The binder covered a patch of a CDI immunity protein domain-containing protein from Bacillales, centred on a helix near the target's N terminus. That helix offered an aromatic ring and several small nonpolar side chains, bordered by polar and acidic groups and adjoined by loops and strands.

Target sequence: MLREEHFPVVAFFNAITDDSFVNMVQHLSTGVGYGINDVDCTFPNDLEPDEEPFHGVLFALHDDEVIVDYQTFYYYLEQACNTYITEYPQDKKPISEVLRKVIEKYRLAN

Starting design, a 74-residue minibinder: PPKRLDVAEFVAQLEEARRSGAAPPPPSPEYTKESLLLYQVIMQREINSAPTPERAALAERAYEAAKRLLRALQ

Predicted starting complex, target first:
């Protein structure tokens, strides 16, 4: 269910086409940002040296921005992945492996 | 009261419209600003993934309908 304060996060994951989905997951899993049209996901390591640092993951749709913590980021990523796997079960193993690596990278509760 | 887009329900309706060759469900004039923006995001995905120019055109018209509603909220 969509939380209003997380609407840019939901927008991001609903902007991704099926043929770009695995590539998007691989970018996000390594802390590398991804953008399409008017939606963006930005990690602290994407920032230029002169940009203001932040903690978490920044999602934006136009001027509407939210920074979520890594646990919240994982929640939405996992939901998007589960939806994708329902349609493309052949990608279940590689996506599940990437999700496990995200848990390890950010020391998430699972 | 203002209406919110139910993403799961809308996506299911959109898939059914695709299967039947129908246009996407139109945006509600009662949608909140956030719902209209999200509607446009989903229509842009439909445009980007359309298998034919005819399907892209249907999604483009729906996108533009939401744009007109957004303009009316200003």
């Amino acid at each position: 269910m969509l939380r209003e304060e997380h609407f840019p996060v939901v927008a991001f994951f609903n902007a991704i086409t099926d043929d770009s989905f695995v590539n998007m997951v691989q970018h996000l899993s390594t802390g590398v940002g991804y953008g399409i049209n008017d939606v963006d996901c930005t990690f602290p390591n994407d920032l230029e040296p002169d940009e203001e640092p932040f903690h978490g993951v920044l999602f934006a749709l136009h001027d509407d921005e939210v920074i979520v913590d890594y646990q919240t980021f994982y929640y939405y990523l996992e939901q998007a992945c589960n939806t994708y796997i329902t349609e493309y079960p052949q990608d279940k193993k590689p996506i599940s492996e990437v999700l496990r690596k995200v848990i390890e990278k950010y020391r998430l509760a699972n | 009261p203002p209406k919110r887009l139910d993403v799961a329900e809308f996506v299911a309706q959109l898939e059914e419209a695709r299967r039947s060759g129908a246009a996407p469900p139109p945006p509600s004039p009662e949608y909140t600003k956030e719902s209209l923006l999200l509607y446009q995001v989903i229509m842009q995905r439909e445009i980007n993934s359309a298998p034919t120019p005819e399907r892209a055109a249907l999604a483009e018209r729906a996108y533009e309908a939401a744009k007109r509603l957004l303009r009316a909220l200003q």

The binder's second helix made most of the contacts. Its Glu34 and Leu37 lay against target Phe7, Leu38 and Val41 covered the nonpolar stretch beyond, Arg45 reached the end of the target helix, and Gln44 and Asn48 met target Asn37. All structures and effects on binding described here were computed with a model, not measured.

## Variant 1: I42R

Ile42, in the binder's second helix, only grazed target Asn14. Replacing it with arginine was expected to hurt greatly relative to the starting design. The model could not place the variant reliably, and so light a contact did not explain the loss. A long, charged side chain may have been hard to accommodate so near the interface.

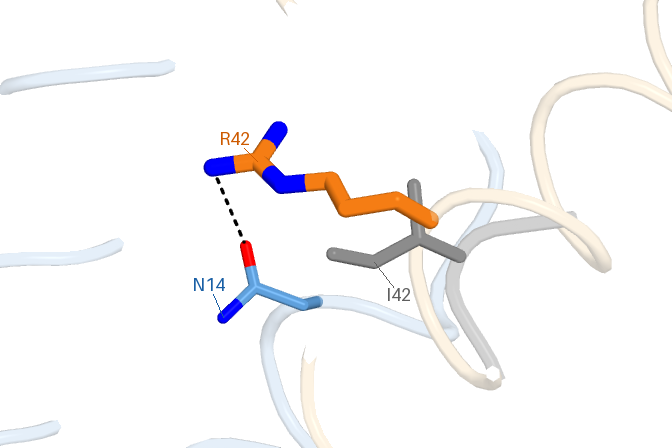
I42R beside target Asn14, with the old side chain in gray, the new one in orange and the target residue in blue. These views use one predicted model apiece and draw its polar contacts as dashes; the text follows the consensus of the predictions, so the two can differ.

## Variant 2: V41A

Binder Val41 rested against target Ala11, Ala15 and Leu61. Trimming it to alanine was expected to hurt severely, and the edit was dropped. No dependable binding arrangement emerged. Small target residues leave a hollow for a partner to fill, and valine's two methyl groups probably did that job.

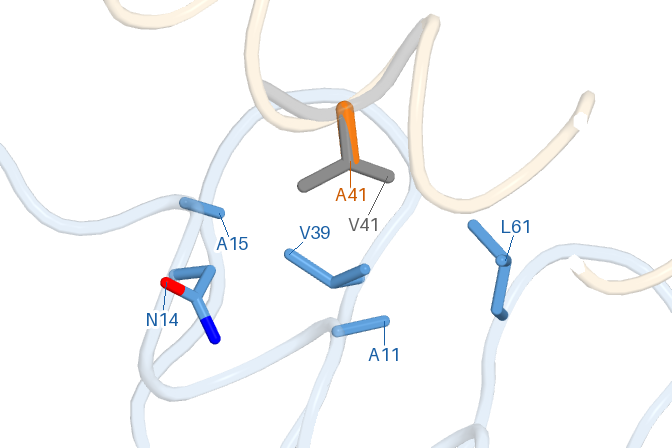
V41A laid onto the earlier design's pose, with target Ala11, Ala15, Val39 and Leu61.

## Variant 3: R4E

This edit reversed the charge of Arg4, a binder loop residue that lay against target Glu4 and formed a salt bridge with it. The reversal was expected to hurt, so arginine stayed. The binder adopted a different pose, in which the new glutamate merely brushed target Asn37. Exchanging an attractive charge pair for a repulsive one was the likely cause.

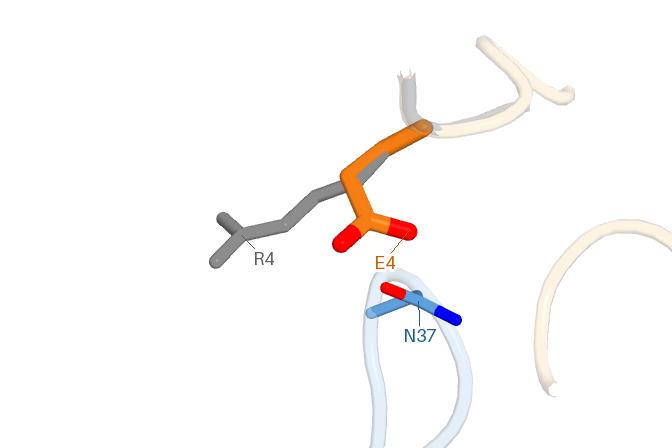
R4E near target Asn37, with the old binder laid onto the new pose.

## Variant 4: R45L

Binder Arg45 donated a hydrogen bond to the backbone of target Asn14 and stretched along Asn14, Ala15, Ile16 and Thr17. Leucine in its place was expected to hurt badly. The model found no convincing complex. Backbone carbonyls at the end of a helix often lack partners, and leucine presumably failed to supply one.

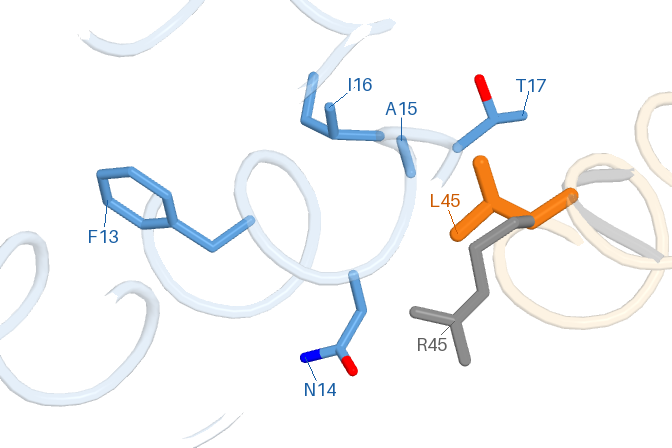
R45L superposed on the earlier design's pose, with target residues Phe13 through Thr17.

## Variant 5: L38F

Leu38, in the binder's second helix, contacted target Val10 and Ala11. Enlarging it to phenylalanine was expected to hurt greatly, leaving the starting design as the running best. The variant had no well-defined position on the target. Both side chains are hydrophobic, which suggested a problem of shape: a rigid ring probably could not fit between the two helices.

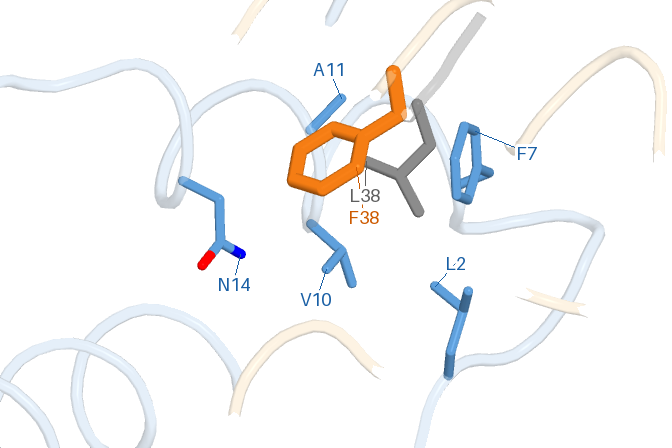
L38F with target Leu2, Phe7, Val10, Ala11 and Asn14.

## Variant 6: E15R

Glu15, in the binder's first helix, had no consistent contact with the target. Changing it to arginine was expected to help, and this variant became the running best. Arg15 formed a salt bridge with target Glu87, while binder Arg4 gained a hydrogen bond to the backbone of target Leu2. The benefit plausibly came from presenting a positive charge, in place of a negative one, to an acidic neighbour.

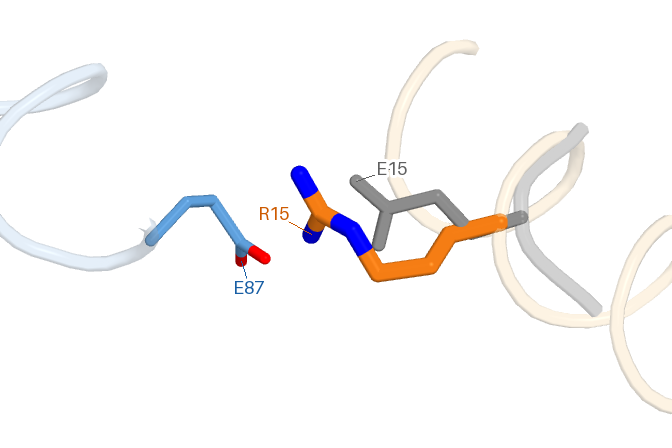
E15R with target Glu87.

## Variant 7: L5F

With E15R in place, phenylalanine replaced Leu5, a binder loop residue without a regular partner on the target. The substitution was expected to hurt and was not kept. Phe5 found no partner either, and neighbouring Arg4 lost its hydrogen bond to the backbone of target Leu2. The larger side chain may have acted indirectly by shifting the loop.

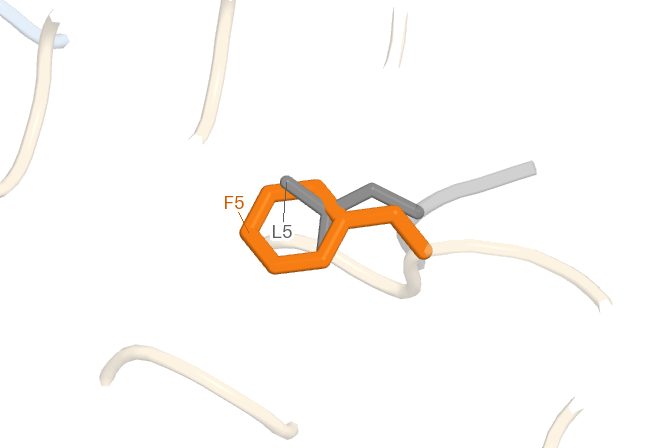
L5F, with no target residue close enough to draw.

## Variant 8: V41Y

Tyrosine replaced binder Val41, which nestled among target Ala11, Ala15 and Leu61. Compared with the running best, this was expected to hurt severely. No reliable complex was predicted. Together with V41A, the result suggested a recess of limited size, which alanine underfilled and tyrosine overfilled.

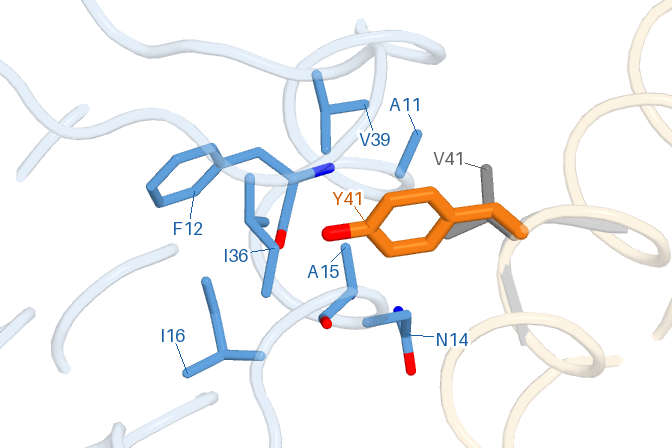
V41Y laid onto the earlier design's pose, with target residues including Ala11, Phe12, Ala15, Ile36 and Val39.

## Variant 9: R45F

Binder Arg45, with its backbone hydrogen bond and its contacts from target Asn14 to Thr17, was changed to phenylalanine. The edit was expected to hurt badly and was discarded. The model could not settle on a placement. Bulk apparently could not substitute for arginine when the side chain had no hydrogen-bond donor.

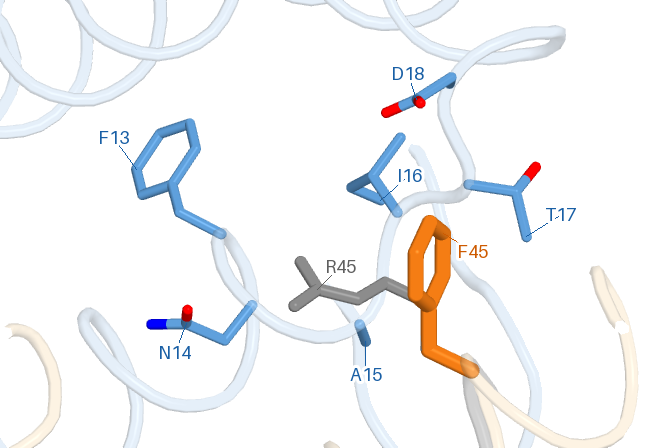
R45F superposed on the earlier design's pose, with target residues Phe13 through Asp18.

## Variant 10: K33R

Lys33, early in the binder's second helix, made no lasting target contact. Arginine at this position was expected to help, and K33R joined E15R in the running best. Arg33 formed a salt bridge with target Asp64. Because the charge was unchanged, the advantage probably lay in arginine's longer reach and its flat guanidinium group, which pairs well with a carboxylate.

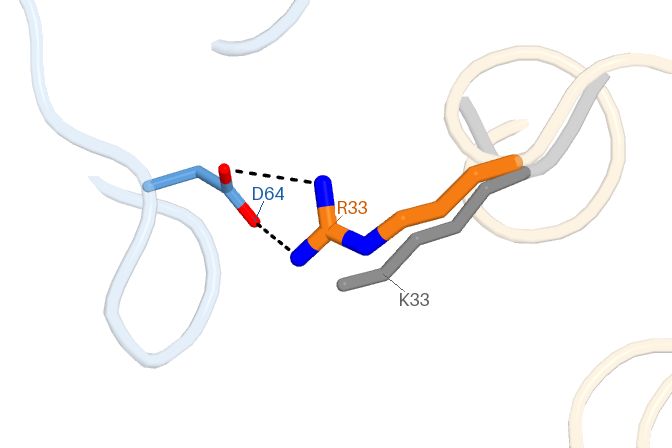
K33R with target Asp64.

## Variant 11: L38V

Binder Leu38, lying against target Val10 and Ala11, was shortened to valine. This edit was expected to help and was carried forward with E15R and K33R. Val38 contacted target Phe7 instead. Elsewhere, binder Val7 gained packing against target Val10, Arg15 against target Glu87 and Val41 against target Val39, while binder Gln44 left target Asn37. Given the result with phenylalanine, a smaller side chain may have let the binder seat more closely.

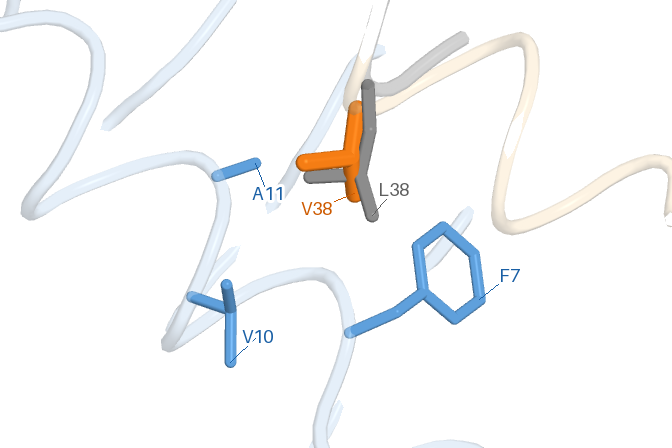
L38V with target Phe7, Val10 and Ala11.

## Variant 12: V11N

Val11, in the binder's first helix, made only glancing contact with target Asn14. Asparagine there was expected neither to help nor to hurt, so the running best was unchanged. Asn11 formed a hydrogen bond with target Asn14, but binder Arg15 lost its packing against target Glu87. These changes may have cancelled, and an exposed hydrogen bond often gains little because it replaces bonds to water.

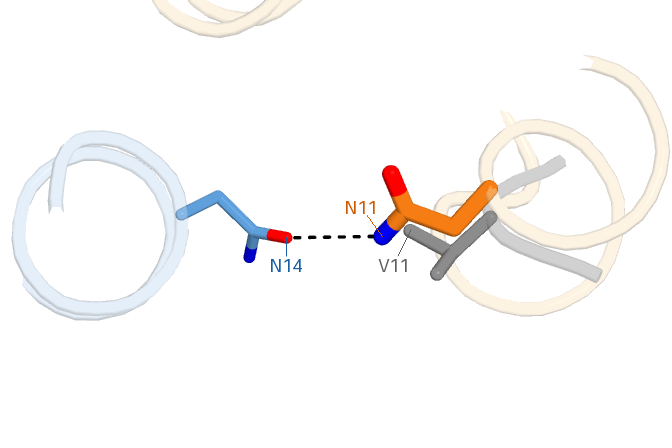
V11N with target Asn14.

## Variant 13: R45E

Glutamate replaced binder Arg45, which ran along target Asn14 to Thr17 and bonded to the Asn14 backbone. This charge reversal was expected to hurt greatly. No trustworthy pose resulted. A carboxylate cannot donate the hydrogen bond, and it was probably also repelled by the carbonyl oxygens at the end of the target helix.

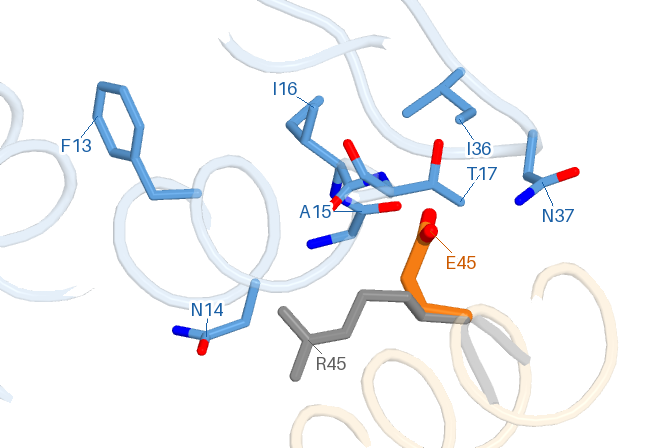
R45E laid onto the earlier design's pose, with target Phe13 through Thr17, Ile36 and Asn37.

## Variant 14: R45T

The same binder arginine, spanning target Asn14 to Thr17, was next changed to threonine. The edit was expected to hurt, though less than the other replacements at this position, and arginine was retained. Thr45 kept a hydrogen bond to the backbone of target Asn14 but packed only against Thr17. The comparison suggested that both the donor group and arginine's long contact surface mattered.

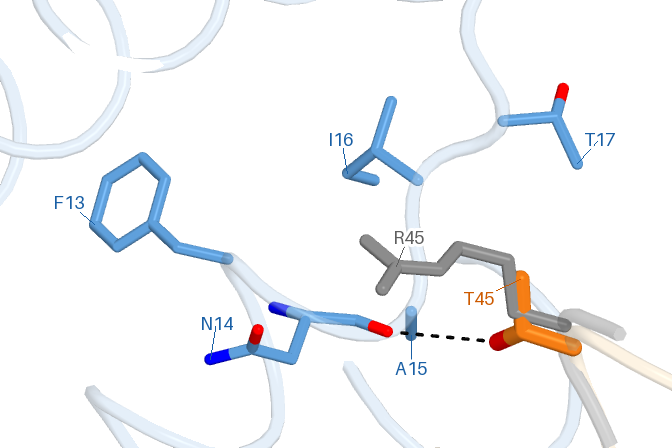
R45T with target residues Phe13 through Thr17.

## Variant 15: A65E

Ala65, in the binder's third helix, did not consistently touch the target. A glutamate there was expected to make little difference and was not adopted. Glu65 also had no stable target contact, so its charge was probably too remote to matter.

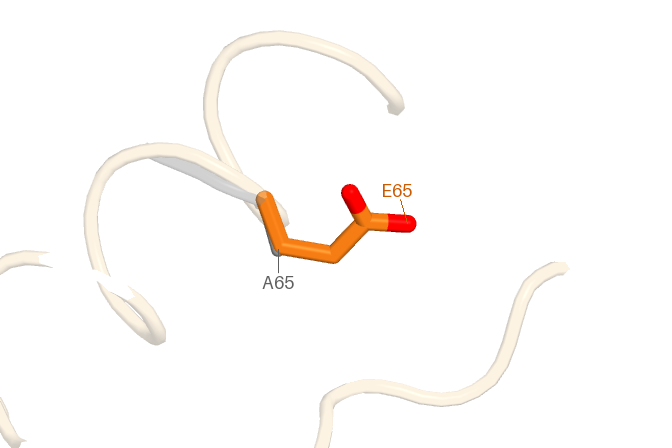
A65E, with no target residue near enough to be shown.

## Variant 16: K67R

Arginine replaced binder Lys67, another third-helix residue without a target partner. Binding was expected to stay about the same, and the running best stood. Arg67 gained no contact. The contrast with K33R suggested that this exchange was useful when it brought an acidic target group within reach.

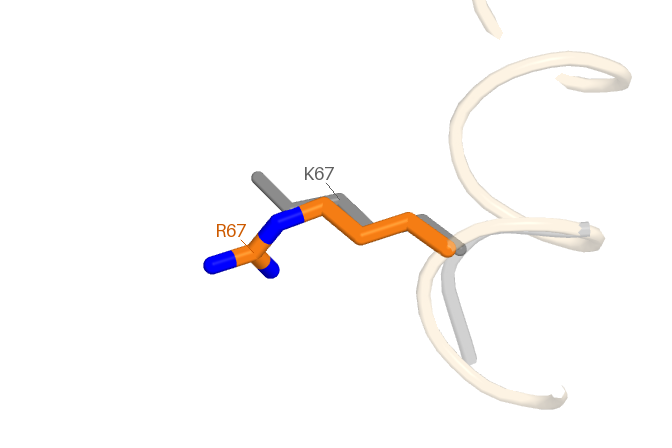
K67R, with no target residue in drawing range.

## Variant 17: S35D

Ser35 lay in the binder's second helix but made no persistent target contact. Converting it to aspartate was expected to hurt severely, and serine stayed. The model gave no dependable complex, a result the contacts did not explain. An added negative charge beside binder Glu34 may have disturbed the helix or its approach to the target.

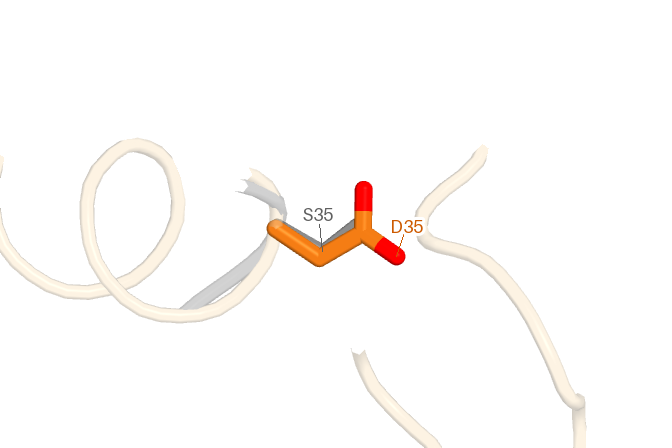
S35D laid onto the earlier design's pose, with no target residue close enough to draw.

## Variant 18: V7L

In the running best, Val7 of the binder's first helix leaned on target Val10. Lengthening it to leucine was expected to hurt, so the edit was set aside. Leu7 contacted target Asn14 instead, and binder Val41 lost its contact with target Val39. The extra length may have nudged the binder out of its close fit.

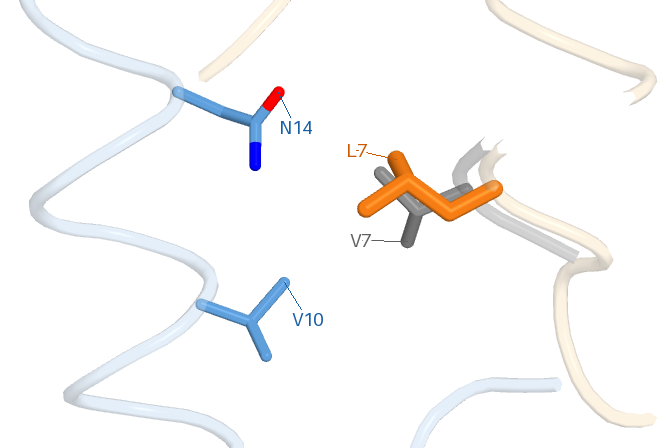
V7L with target Val10 and Asn14.

## The overall best design

The best design combined E15R+K33R+L38V. Together these edits were expected to help greatly relative to the start, and the interface was predicted with confidence.

Final sequence: PPKRLDVAEFVAQLREARRSGAAPPPPSPEYTRESLLVYQVIMQREINSAPTPERAALAERAYEAAKRLLRALQ

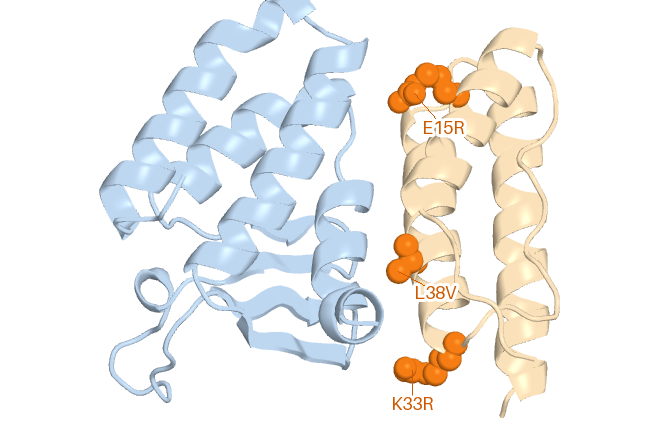
The whole final complex, with the target in pale blue, the binder in pale orange and the side chains changed by E15R+K33R+L38V as orange spheres.

The predictions favored a binder whose second helix carried compact hydrophobic side chains at the centre of the interface. Binder Leu37 and Val38 covered target Phe7, Val41 fitted among target Ala11, Ala15, Val39 and Leu61, and Ile42 lay against target Asn14. From the first helix, Val7 added a contact with target Val10. At binder position 45, the preference was for arginine, a long hydrogen-bond donor able to follow the end of the target helix.

Around this centre, the predictions favored arginines at binder positions 4, 15 and 33, paired with target Glu4, Glu87 and Asp64, respectively. In the binder, they disfavored aromatic rings at positions 5, 38, 41 and 45, alanine at 41, leucine at 7 or 45, threonine at 45, arginine at 42, and acidic residues at 4, 35 or 45.